Mutating an antibody Fv against transcription elongation factor 1 homolog

The target is a eukaryotic transcription elongation factor 1 homolog: MGKRKSKRKAPTKAKAVMPLDTQFNCPFCNHERVCEVKMDREKNVGYISCRVCSEDFQTNINYLSEPIDVYSDWVDACEQANNA

The starting Fv, numbered sequentially along each chain (H: heavy, L: light, target residues unprefixed): VH: QVQLVQSGAEVKKPGSSVKVSCKASGGLFDDDIIGWVRQAPGQGLEWVGSVVLSSGVANYARKFQGRVTITADKSSNIAYMELTSLRFEDTAVYYCARVLKEYDEEIGFIFYHGMDVWGQGTTVTVSS VL: QSALTQPPSASGSPGQSVTISCTGTYNDMRNDNYLSWYQQHAGKVPKLMIFEVSKRPSGVPDRFSGSKSGNTASLTVSGLQAEDEADYYCSSRGLTRAIYVFGGGTKLTVL

Computed backbone of the complex, before any changes:
Amino acid sequence: MGKRKSKRKAPTKAKAVMPLDTQFNCPFCNHERVCEVKMDREKNVGYISCRVCSEDFQTNINYLSEPIDVYSDWVDACEQANNA
Amino acid sequence: QVQLVQSGAEVKKPGSSVKVSCKASGGLFDDDIIGWVRQAPGQGLEWVGSVVLSSGVANYARKFQGRVTITADKSSNIAYMELTSLRFEDTAVYYCARVLKEYDEEIGFIFYHGMDVWGQGTTVTVSS
Amino acid sequence: QSALTQPPSASGSPGQSVTISCTGTYNDMRNDNYLSWYQQHAGKVPKLMIFEVSKRPSGVPDRFSGSKSGNTASLTVSGLQAEDEADYYCSSRGLTRAIYVFGGGTKLTVL
């Protein structure tokens, strides 16, 4: 069985508005409320990115996971990568 | 359709600086990222850094931190890479490239990938 | 030395299949979005052949395919043709500092 094809498309315009309930401060560029979390509960993956510096991360989630858990995983992974 | 056209070849002395330009025909958008990649003679591809057009924030490979400045002028659709304190080992072809982006409508998120549009390259030769 | 490890060369006869490997650290390979392959003919600019592990940009023939298992990505070129003779680079983006990393390149020779 082949891989399921992506439904992603080339964007026609940049998104200008951050979702209010999922915004976090960027630990890399120190801008406030510029990191957006998206929870894909069908694929059990959480995504986070900074619209200012383009740093991003993804991690596995479960049904109990919340956006803050994705952010915390990101910070932890960055700390581990920097200490390695 | 975006095309990237770079400035011409440069011959520089050690210790000097070079500024390479990269003009986008067809325009650049706020959420575009322009990366810079170099290739020394007979060697592989090496990341230099990038700039996010919407914010002007640049990121640099650790090797170049402190010697490179990457900027963009949206009004003219030109990105720049300036490398200072040139050394003989900085001799390379310097490419600019646009990072491929996709919008995932189910997630409502822009995802970035590899570089899909490349400039023709700018040869920088550092010799005394 | 390169952040991602590729064999320095690979070869095959016309019509055969060749697979080029690319191995990195967990941190460099964990985000599938950035896992890409480039083709570079001598004297030419790199061309994106595969992105997001296995997707092809428009205009890239389906005889080029990609996969990943653990921290090792693979580019497979099937139905090998003379024009496939080129250098091939894998690339990804490390977890921190939004920097791309490249493999050292594989010179593919068509026999």
């Amino acid at each position: 069985m082949g891989k399921r094809k992506s439904k992603r498309k080339a964007p026609t315009k940049a998104k200008a508005v951050m979702p209010l309930d999922t915004q976090f401060n960027c630990p890399f560029c120190n801008h406030e409320r510029v990191c957006e979390v998206k929870m894909d509960r069908e694929k059990n993956v959480g995504y986070i990115s900074c619209r200012v510096c383009s740093e991003d991360f993804q991690t596995n989630i479960n049904y109990l996971s919340e956006p803050i858990d994705v952010y915390s995983d990101w910070v932890d992974a960055c700390e581990q990568a920097n200490n390695a | 359709q975006v095309q990237l056209v770079q400035s011409g070849a440069e011959v520089k002395k050690p210790g000097s600086s070079v500024k390479v330009s990269c003009k986008a025909s067809g325009g650049l958008f706020d959420d575009d990222i322009i990366g810079w990649v170099r290739q020394a003679p007979g060697q592989g591809l090496e990341w230099v850094g990038s700039v996010v057009l919407s914010s002007g924030v640049a990121n640099y490979a650790r090797k170049f931190q402190g010697r490179v400045t990457i900027t963009a002028d949206k009004s003219s659709n030109i990105a720049y890479m300036e490398l200072t304190s040139l050394r003989f080992e900085d001799t390379a072809v310097y490419y600019c490239a646009r990072v491929l982006k996709e919008y995932d409508e189910e997630i409502g998120f822009i995802f970035y990938h590899g570089m899909d549009v490349w400039g023709q390259g700018t040869t920088v030769t550092v010799s005394s | 030395q390169s952040a991602l490890t590729q064999p320095p060369s690979a070869s095959g006869s016309p019509g055969q299949s060749v697979t080029i490997s690319c191995t990195g650290t967990y941190n460099d390979m964990r985000n599938d979005n950035y896992l890409s392959w480039y083709q570079q003919h001598a004297g030419k600019v790199p061309k994106l052949m595969i992105f997001e592990v296995s997707k092809r940009p428009s205009g890239v023939p389906d005889r080029f395919s990609g996969s990943k298992s653990g921290n090792t990505a693979s580019l497979t070129v099937s139905g090998l043709q003379a024009e496939d003779e080129a250098d091939y680079y894998c690339s990804s983006r490390g977890l921190t500092r939004a920097i791309y990393v490249f493999g050292g390149g594989t010179k593919l020779t068509v026999l």

All structures and binding effects described here come from computation, not from experiment.

The first mutant, H:D30K with H:I33M, scores below the starting design, which remains the current lead. In CDR-H1, H:D30 has no steady target contact and H:I33 only grazes S54. The mutant cannot be placed on the target with confidence, and such sparse original contacts do not explain why.

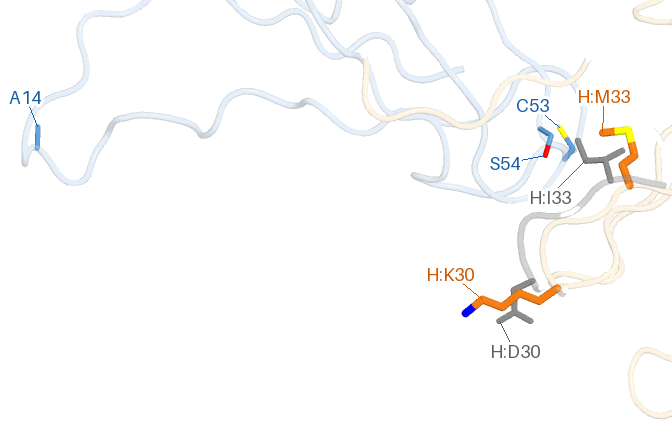
H:I33M and H:D30K near A14, C53 and S54, with old side chains in gray, new ones in orange and target residues in blue. Each close-up shows one of several predicted models, with close polar atoms joined by dashes; the discussion ignores those that don't recur across predictions.

L:N33R with L:Y34A is predicted to destabilize the complex. In CDR-L1, L:N33 hydrogen-bonds to R8 and Q58, while L:Y34 rests against D56 and hydrogen-bonds to it. No reliable pose emerges. Alanine cannot supply the tyrosine's bond, and arginine may be repelled by R8, so either could be responsible.

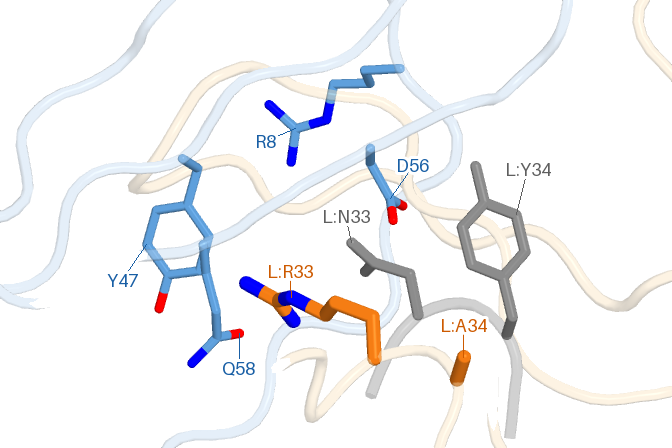
L:N33R and L:Y34A with target R8, Y47, D56 and Q58.

With H:F111L and L:Y34I, the modelled interaction gets weaker. H:F111 in CDR-H3 lies against R8 and Y47, and L:Y34 bonds to D56. The mutant's placement is uncertain, but trading both rings for aliphatic side chains plausibly costs flat packing surface as well as the hydroxyl.

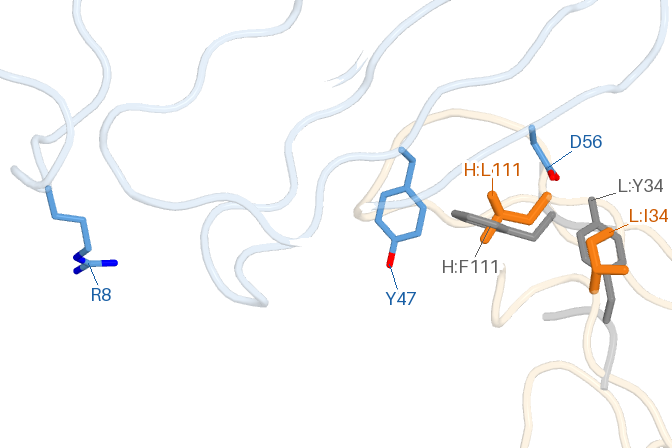
L:Y34I and H:F111L with target R8, Y47 and D56.

H:N59I together with H:Y103W scores below the current lead. H:N59 in CDR-H2 brushes C53 and E55, and H:Y103 in CDR-H3 touches P11 and forms a backbone-to-backbone hydrogen bond with K9. That bond needs no particular side chain, and without a dependable pose the cause remains open.

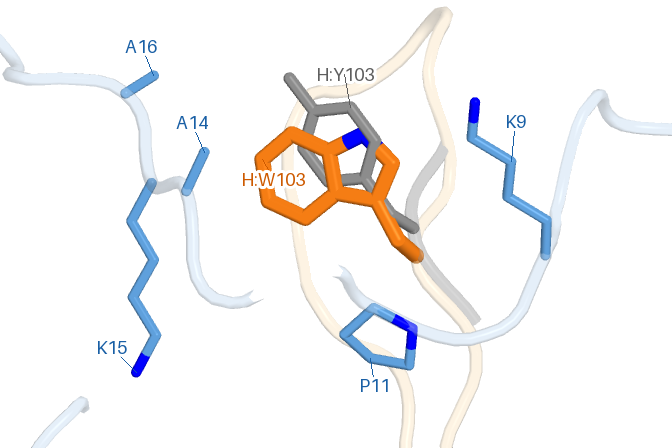
H:Y103W with target K9, P11, A14, K15 and A16.

Pairing H:F111L with L:G94V also weakens the modelled interaction, and leaves the pose unresolved. L:G94 in CDR-L3 has no steady contact, though valine could restrict the loop's shape. Both mutants that take the H:F111 ring away from R8 and Y47 have fared worse, but neither isolates that change.

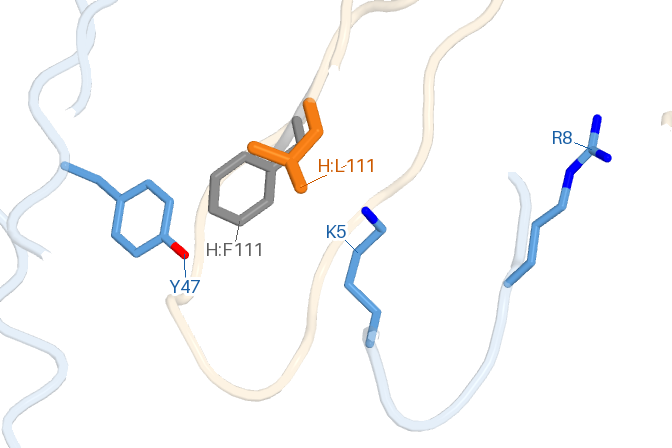
H:F111L with target K5, R8 and Y47.

L:L95W alone scores about level with the current lead and is not kept. The CDR-L3 leucine sits against F57 and the helix residue A77. Tryptophan offers more hydrophobic surface, but the model is too uncertain to show where it goes.

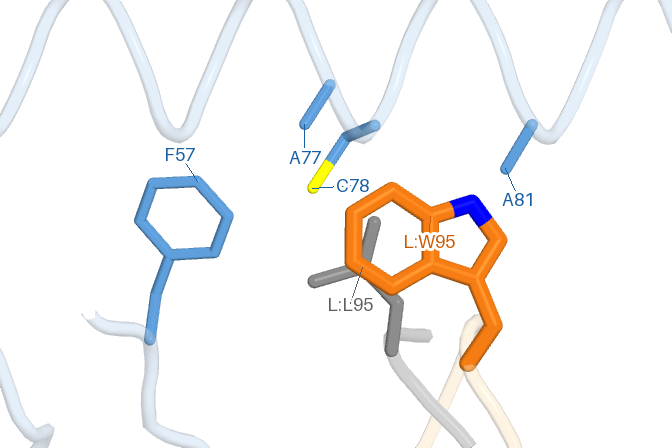
L:L95W with target F57, A77, C78 and A81.

H:E106R is predicted to stabilize the complex greatly and becomes the current lead. The CDR-H3 glutamate sits close to the like-charged E42, whereas arginine forms salt bridges with both D40 and E42. Turning repulsion into attraction probably explains the gain, even with the positive K43 nearby. The pose also shifts: H:Y112 meets S54, while H:E102 leaves R8, H:I107 leaves K38, and the L:R97 backbone loses its hydrogen bond to E55.

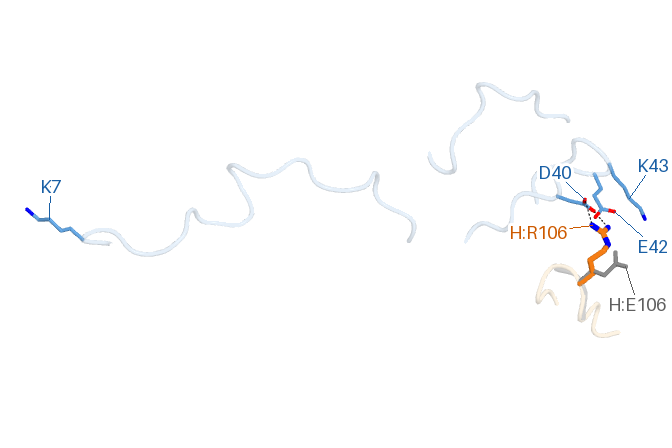
H:E106R with target K7, D40, E42 and K43.

On this background, H:V57I with L:L95W makes the modelled interaction weaker. In CDR-H2, isoleucine extends the valine's contact with C53 to C29 and V52. Tryptophan keeps F57 and A77 but loses the leucine's contact with C78. Elsewhere, L:R93 gains a hydrogen bond to the D56 backbone and L:T96 reaches A77, while L:R30 loses F57. These mixed changes single out neither mutation.

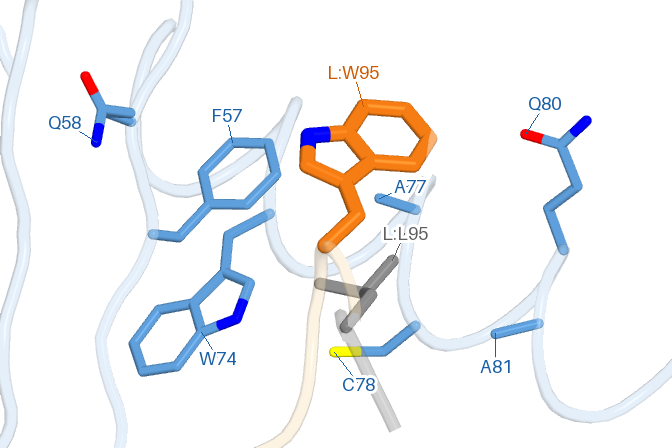
L:L95W with target F57, Q58, W74, A77, C78, Q80 and A81.

L:L95W by itself now scores below the current lead. The pose shifts, and the side chain lies on A77 and A81, giving up F57 and C78. The L:A98 backbone gains a hydrogen bond to E55, but H:Y112 loses S54, and L:R30 loses both F57 and its bond to the Q58 backbone. In this setting, the larger ring seems to fit only at its neighbors' expense.

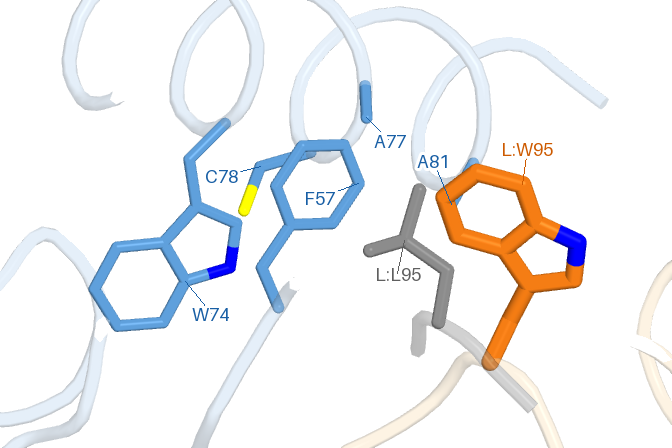
L:L95W with target F57, W74, A77, C78 and A81.

The combination of H:S54F, H:V57I, H:N59S and H:I107H is predicted to destabilize the complex severely. In the current lead, H:S54 has no steady contact, H:V57 touches C53, H:N59 hydrogen-bonds to E55, and H:I107 lies against D40 and Y47. Serine may be too short to reach E55 and histidine may fit poorly, but no trustworthy pose is available to check either idea.

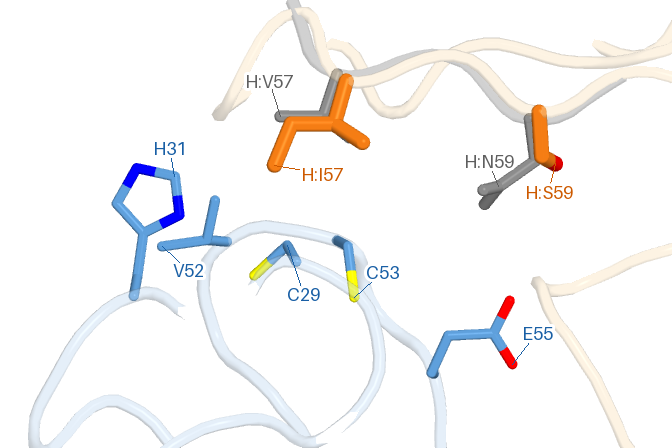
H:V57I and H:N59S laid onto the earlier design's pose, with target C29, H31, V52, C53 and E55.

H:G108R leaves the modelled interaction essentially unchanged and is not carried forward. Glycine and arginine alike merely skim K38 at this CDR-H3 position. Unlike H:R106, this arginine finds no acidic partner, which suggests that positive charge helps only where it can pair.

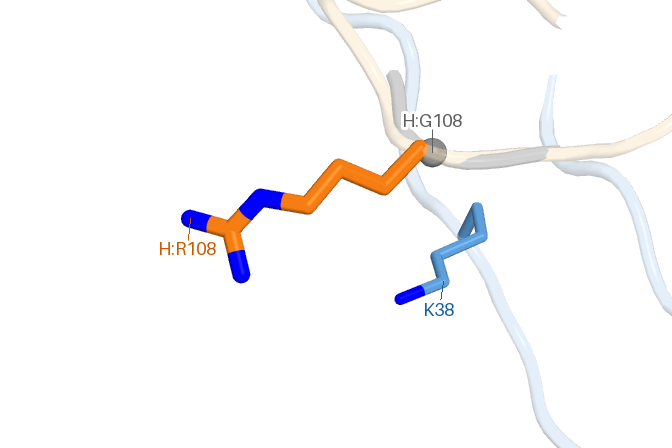
H:G108R with target K38.

With H:V57I and L:A98I, the modelled interaction gets stronger, and this mutant becomes the current lead. H:I57 touches V52 as well as C53. In CDR-L3, where L:A98 has no steady contact, isoleucine rests on S54 and its backbone hydrogen-bonds to E55. The pose shifts and L:L95 loses C78. Both larger side chains may fill space around target residues 52 to 55, though the credit cannot be divided between them.

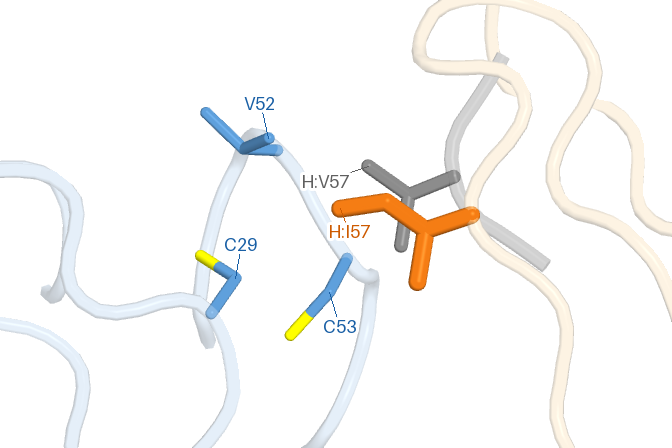
H:V57I with target C29, V52 and C53.

H:R106S with H:F109L scores far below the current lead. Serine has no steady contact, so the salt bridges to D40 and E42 disappear. In the same loop, leucine keeps K38 and Y47 but misses I48 and S49, which phenylalanine covers. H:Y112 also loses S54. New contacts of H:I107 with K38 and L:T96 with A81 apparently cannot make up for the lost charge pairing and ring surface.

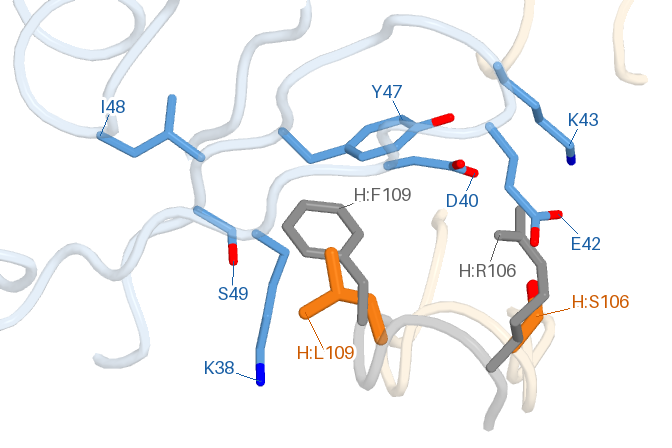
H:F109L and H:R106S with target K38, D40, E42, K43, Y47, I48 and S49.

The single mutation H:F111Y is predicted to destabilize the complex sharply. Either ring lies against Y47, so the contacts do not account for the drop. One possibility is that the added hydroxyl is crowded or lacks a hydrogen-bond partner.

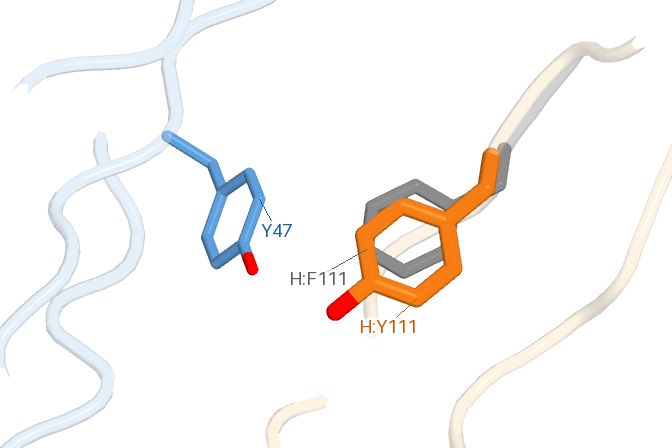
H:F111Y with target Y47.

For H:G108A, L:R93I, L:R97E and L:I98L together, the modelled interaction is much weaker. H:G108 is only marginally in contact with K38, but the CDR-L3 residues are well engaged. L:R93 forms salt bridges with E55 and D56, L:R97 touches F28 and E55, and L:I98 touches S54, with the last two also bonding to E55 through their backbones. The mutant has no credible pose. Removing two positive charges and adding a negative one beside this acidic pair is a likely cause.

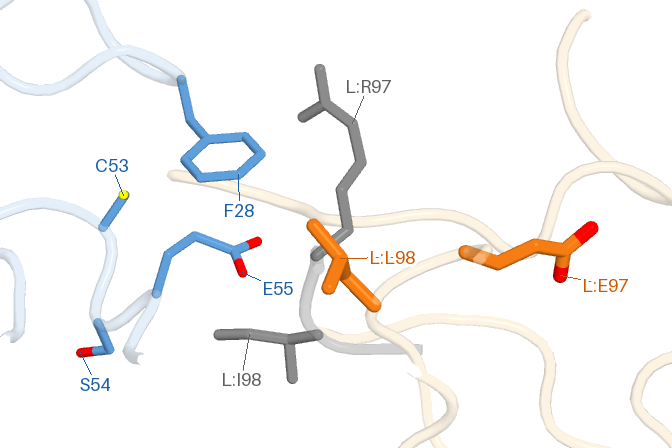
L:I98L and L:R97E laid onto the earlier design's pose, with target F28, C53, S54 and E55.

A mutant carrying H:I33V, H:V52A, H:R106Y and L:Y34D falls far below the current lead, and its placement is unreliable. The first two shrink side chains that graze S54 and lie against C53, respectively. Tyrosine cannot reproduce the H:R106 salt bridges to D40 and E42, and aspartate puts a negative charge where L:Y34 bonds to the acidic D56. Any of these could contribute.

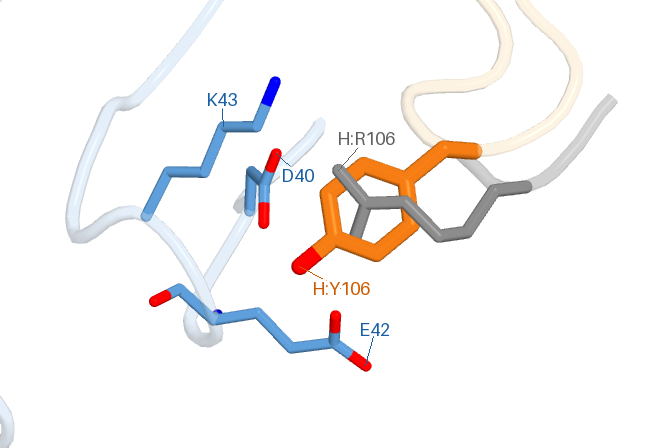
H:R106Y laid onto the earlier design's pose, with target D40, E42 and K43.

Together, H:D32L, H:L53A, H:Y112L and L:L95W are predicted to stabilize the complex, making this mutant the current lead. Heavy-chain positions 32 and 53 have no steady contact before or after. H:L112 only brushes S54 and D56, where tyrosine rests on S54, and L:W95 contacts A77, where leucine contacts F57. L:N31 gains a hydrogen bond to Q58, and L:R93 gains one to the D56 backbone. These bonds may help, but no mutation is isolated. Since L:L95W alone was neutral or unfavorable earlier, it either depends on its surroundings or is offset by the other mutations.

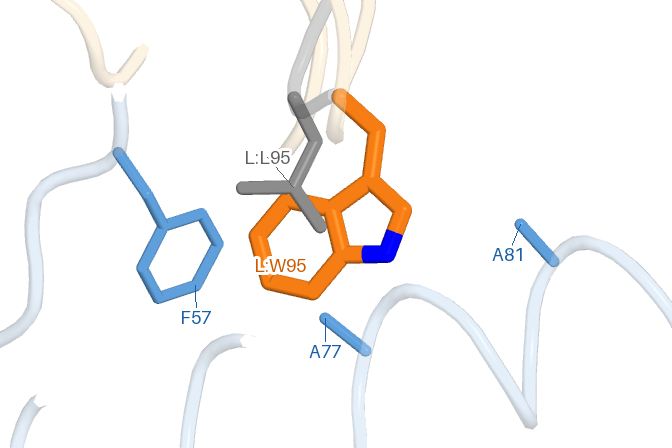
L:L95W with target F57, A77 and A81, with the old binder laid onto the new pose.

H:R106Y with L:R93I makes the modelled interaction far weaker. H:R106 pairs with D40 and E42, while L:R93 forms a salt bridge with D56 and hydrogen-bonds to its backbone. No convincing pose is found, and neutral replacements cannot form those salt bridges, so the loss probably reflects missing charge pairing at one or both sites.

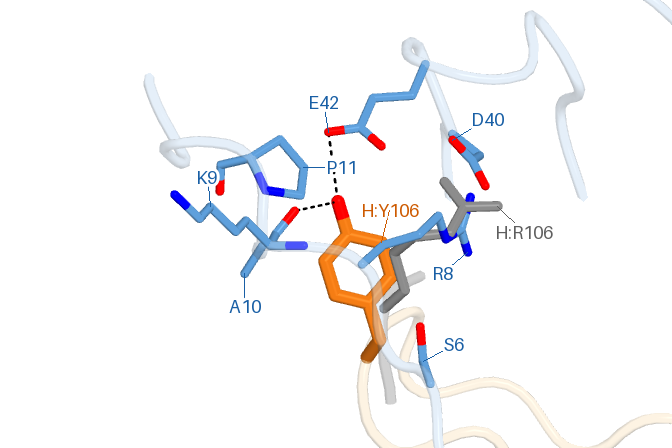
H:R106Y with target S6, R8, K9, A10, P11, D40 and E42.

The best design overall carries H:D32L, H:L53A, H:V57I, H:E106R, H:Y112L, L:L95W and L:A98I. It scores far above the start and has a confidently modelled interface: VH: QVQLVQSGAEVKKPGSSVKVSCKASGGLFDDLIIGWVRQAPGQGLEWVGSVVASSGIANYARKFQGRVTITADKSSNIAYMELTSLRFEDTAVYYCARVLKEYDERIGFIFLHGMDVWGQGTTVTVSS VL: QSALTQPPSASGSPGQSVTISCTGTYNDMRNDNYLSWYQQHAGKVPKLMIFEVSKRPSGVPDRFSGSKSGNTASLTVSGLQAEDEADYYCSSRGWTRIIYVFGGGTKLTVL

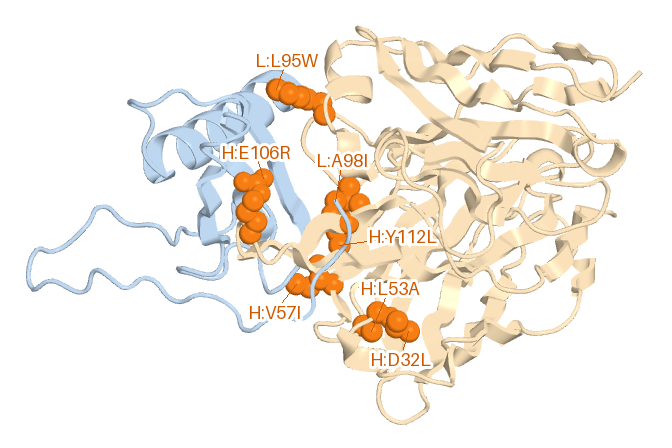
The whole final complex, with the target in pale blue, the binder in pale orange and side chains that differ from the start as orange spheres.

The predictions favor a binder that meets this target's acidic patches with positive charge. The clearest case is arginine at H:106, facing D40 and E42, the one mutation that gives a large predicted gain by itself. L:R93 and L:R97 pair with D56 and E55 in the same way. Around them, polar side chains supply hydrogen bonds: H:N59 to E55, L:Y34 to D56, and L:R30, L:N31 and L:N33 to Q58 or its backbone. The starting contacts with R8, K9 and P11 are absent from the final interface, so they appear dispensable.

The predictions also favor phenylalanine at H:109 and H:111, which join H:I107 around Y47, and aliphatic side chains at H:52 and H:57 against C53, with H:S55 bonding to the backbone of target V52. In CDR-L3, L:I98 lies along E55, and L:W95 and L:T96 meet the helix at A77, although tryptophan shows no benefit on its own.

The models argue against an acidic residue at H:106 and against tyrosine at H:111. With less certainty, because these mutations came in combinations, they also disfavor removing the paired arginines, placing acids near E55 and D56, and replacing the rings at H:109, H:111 or L:34 with smaller side chains.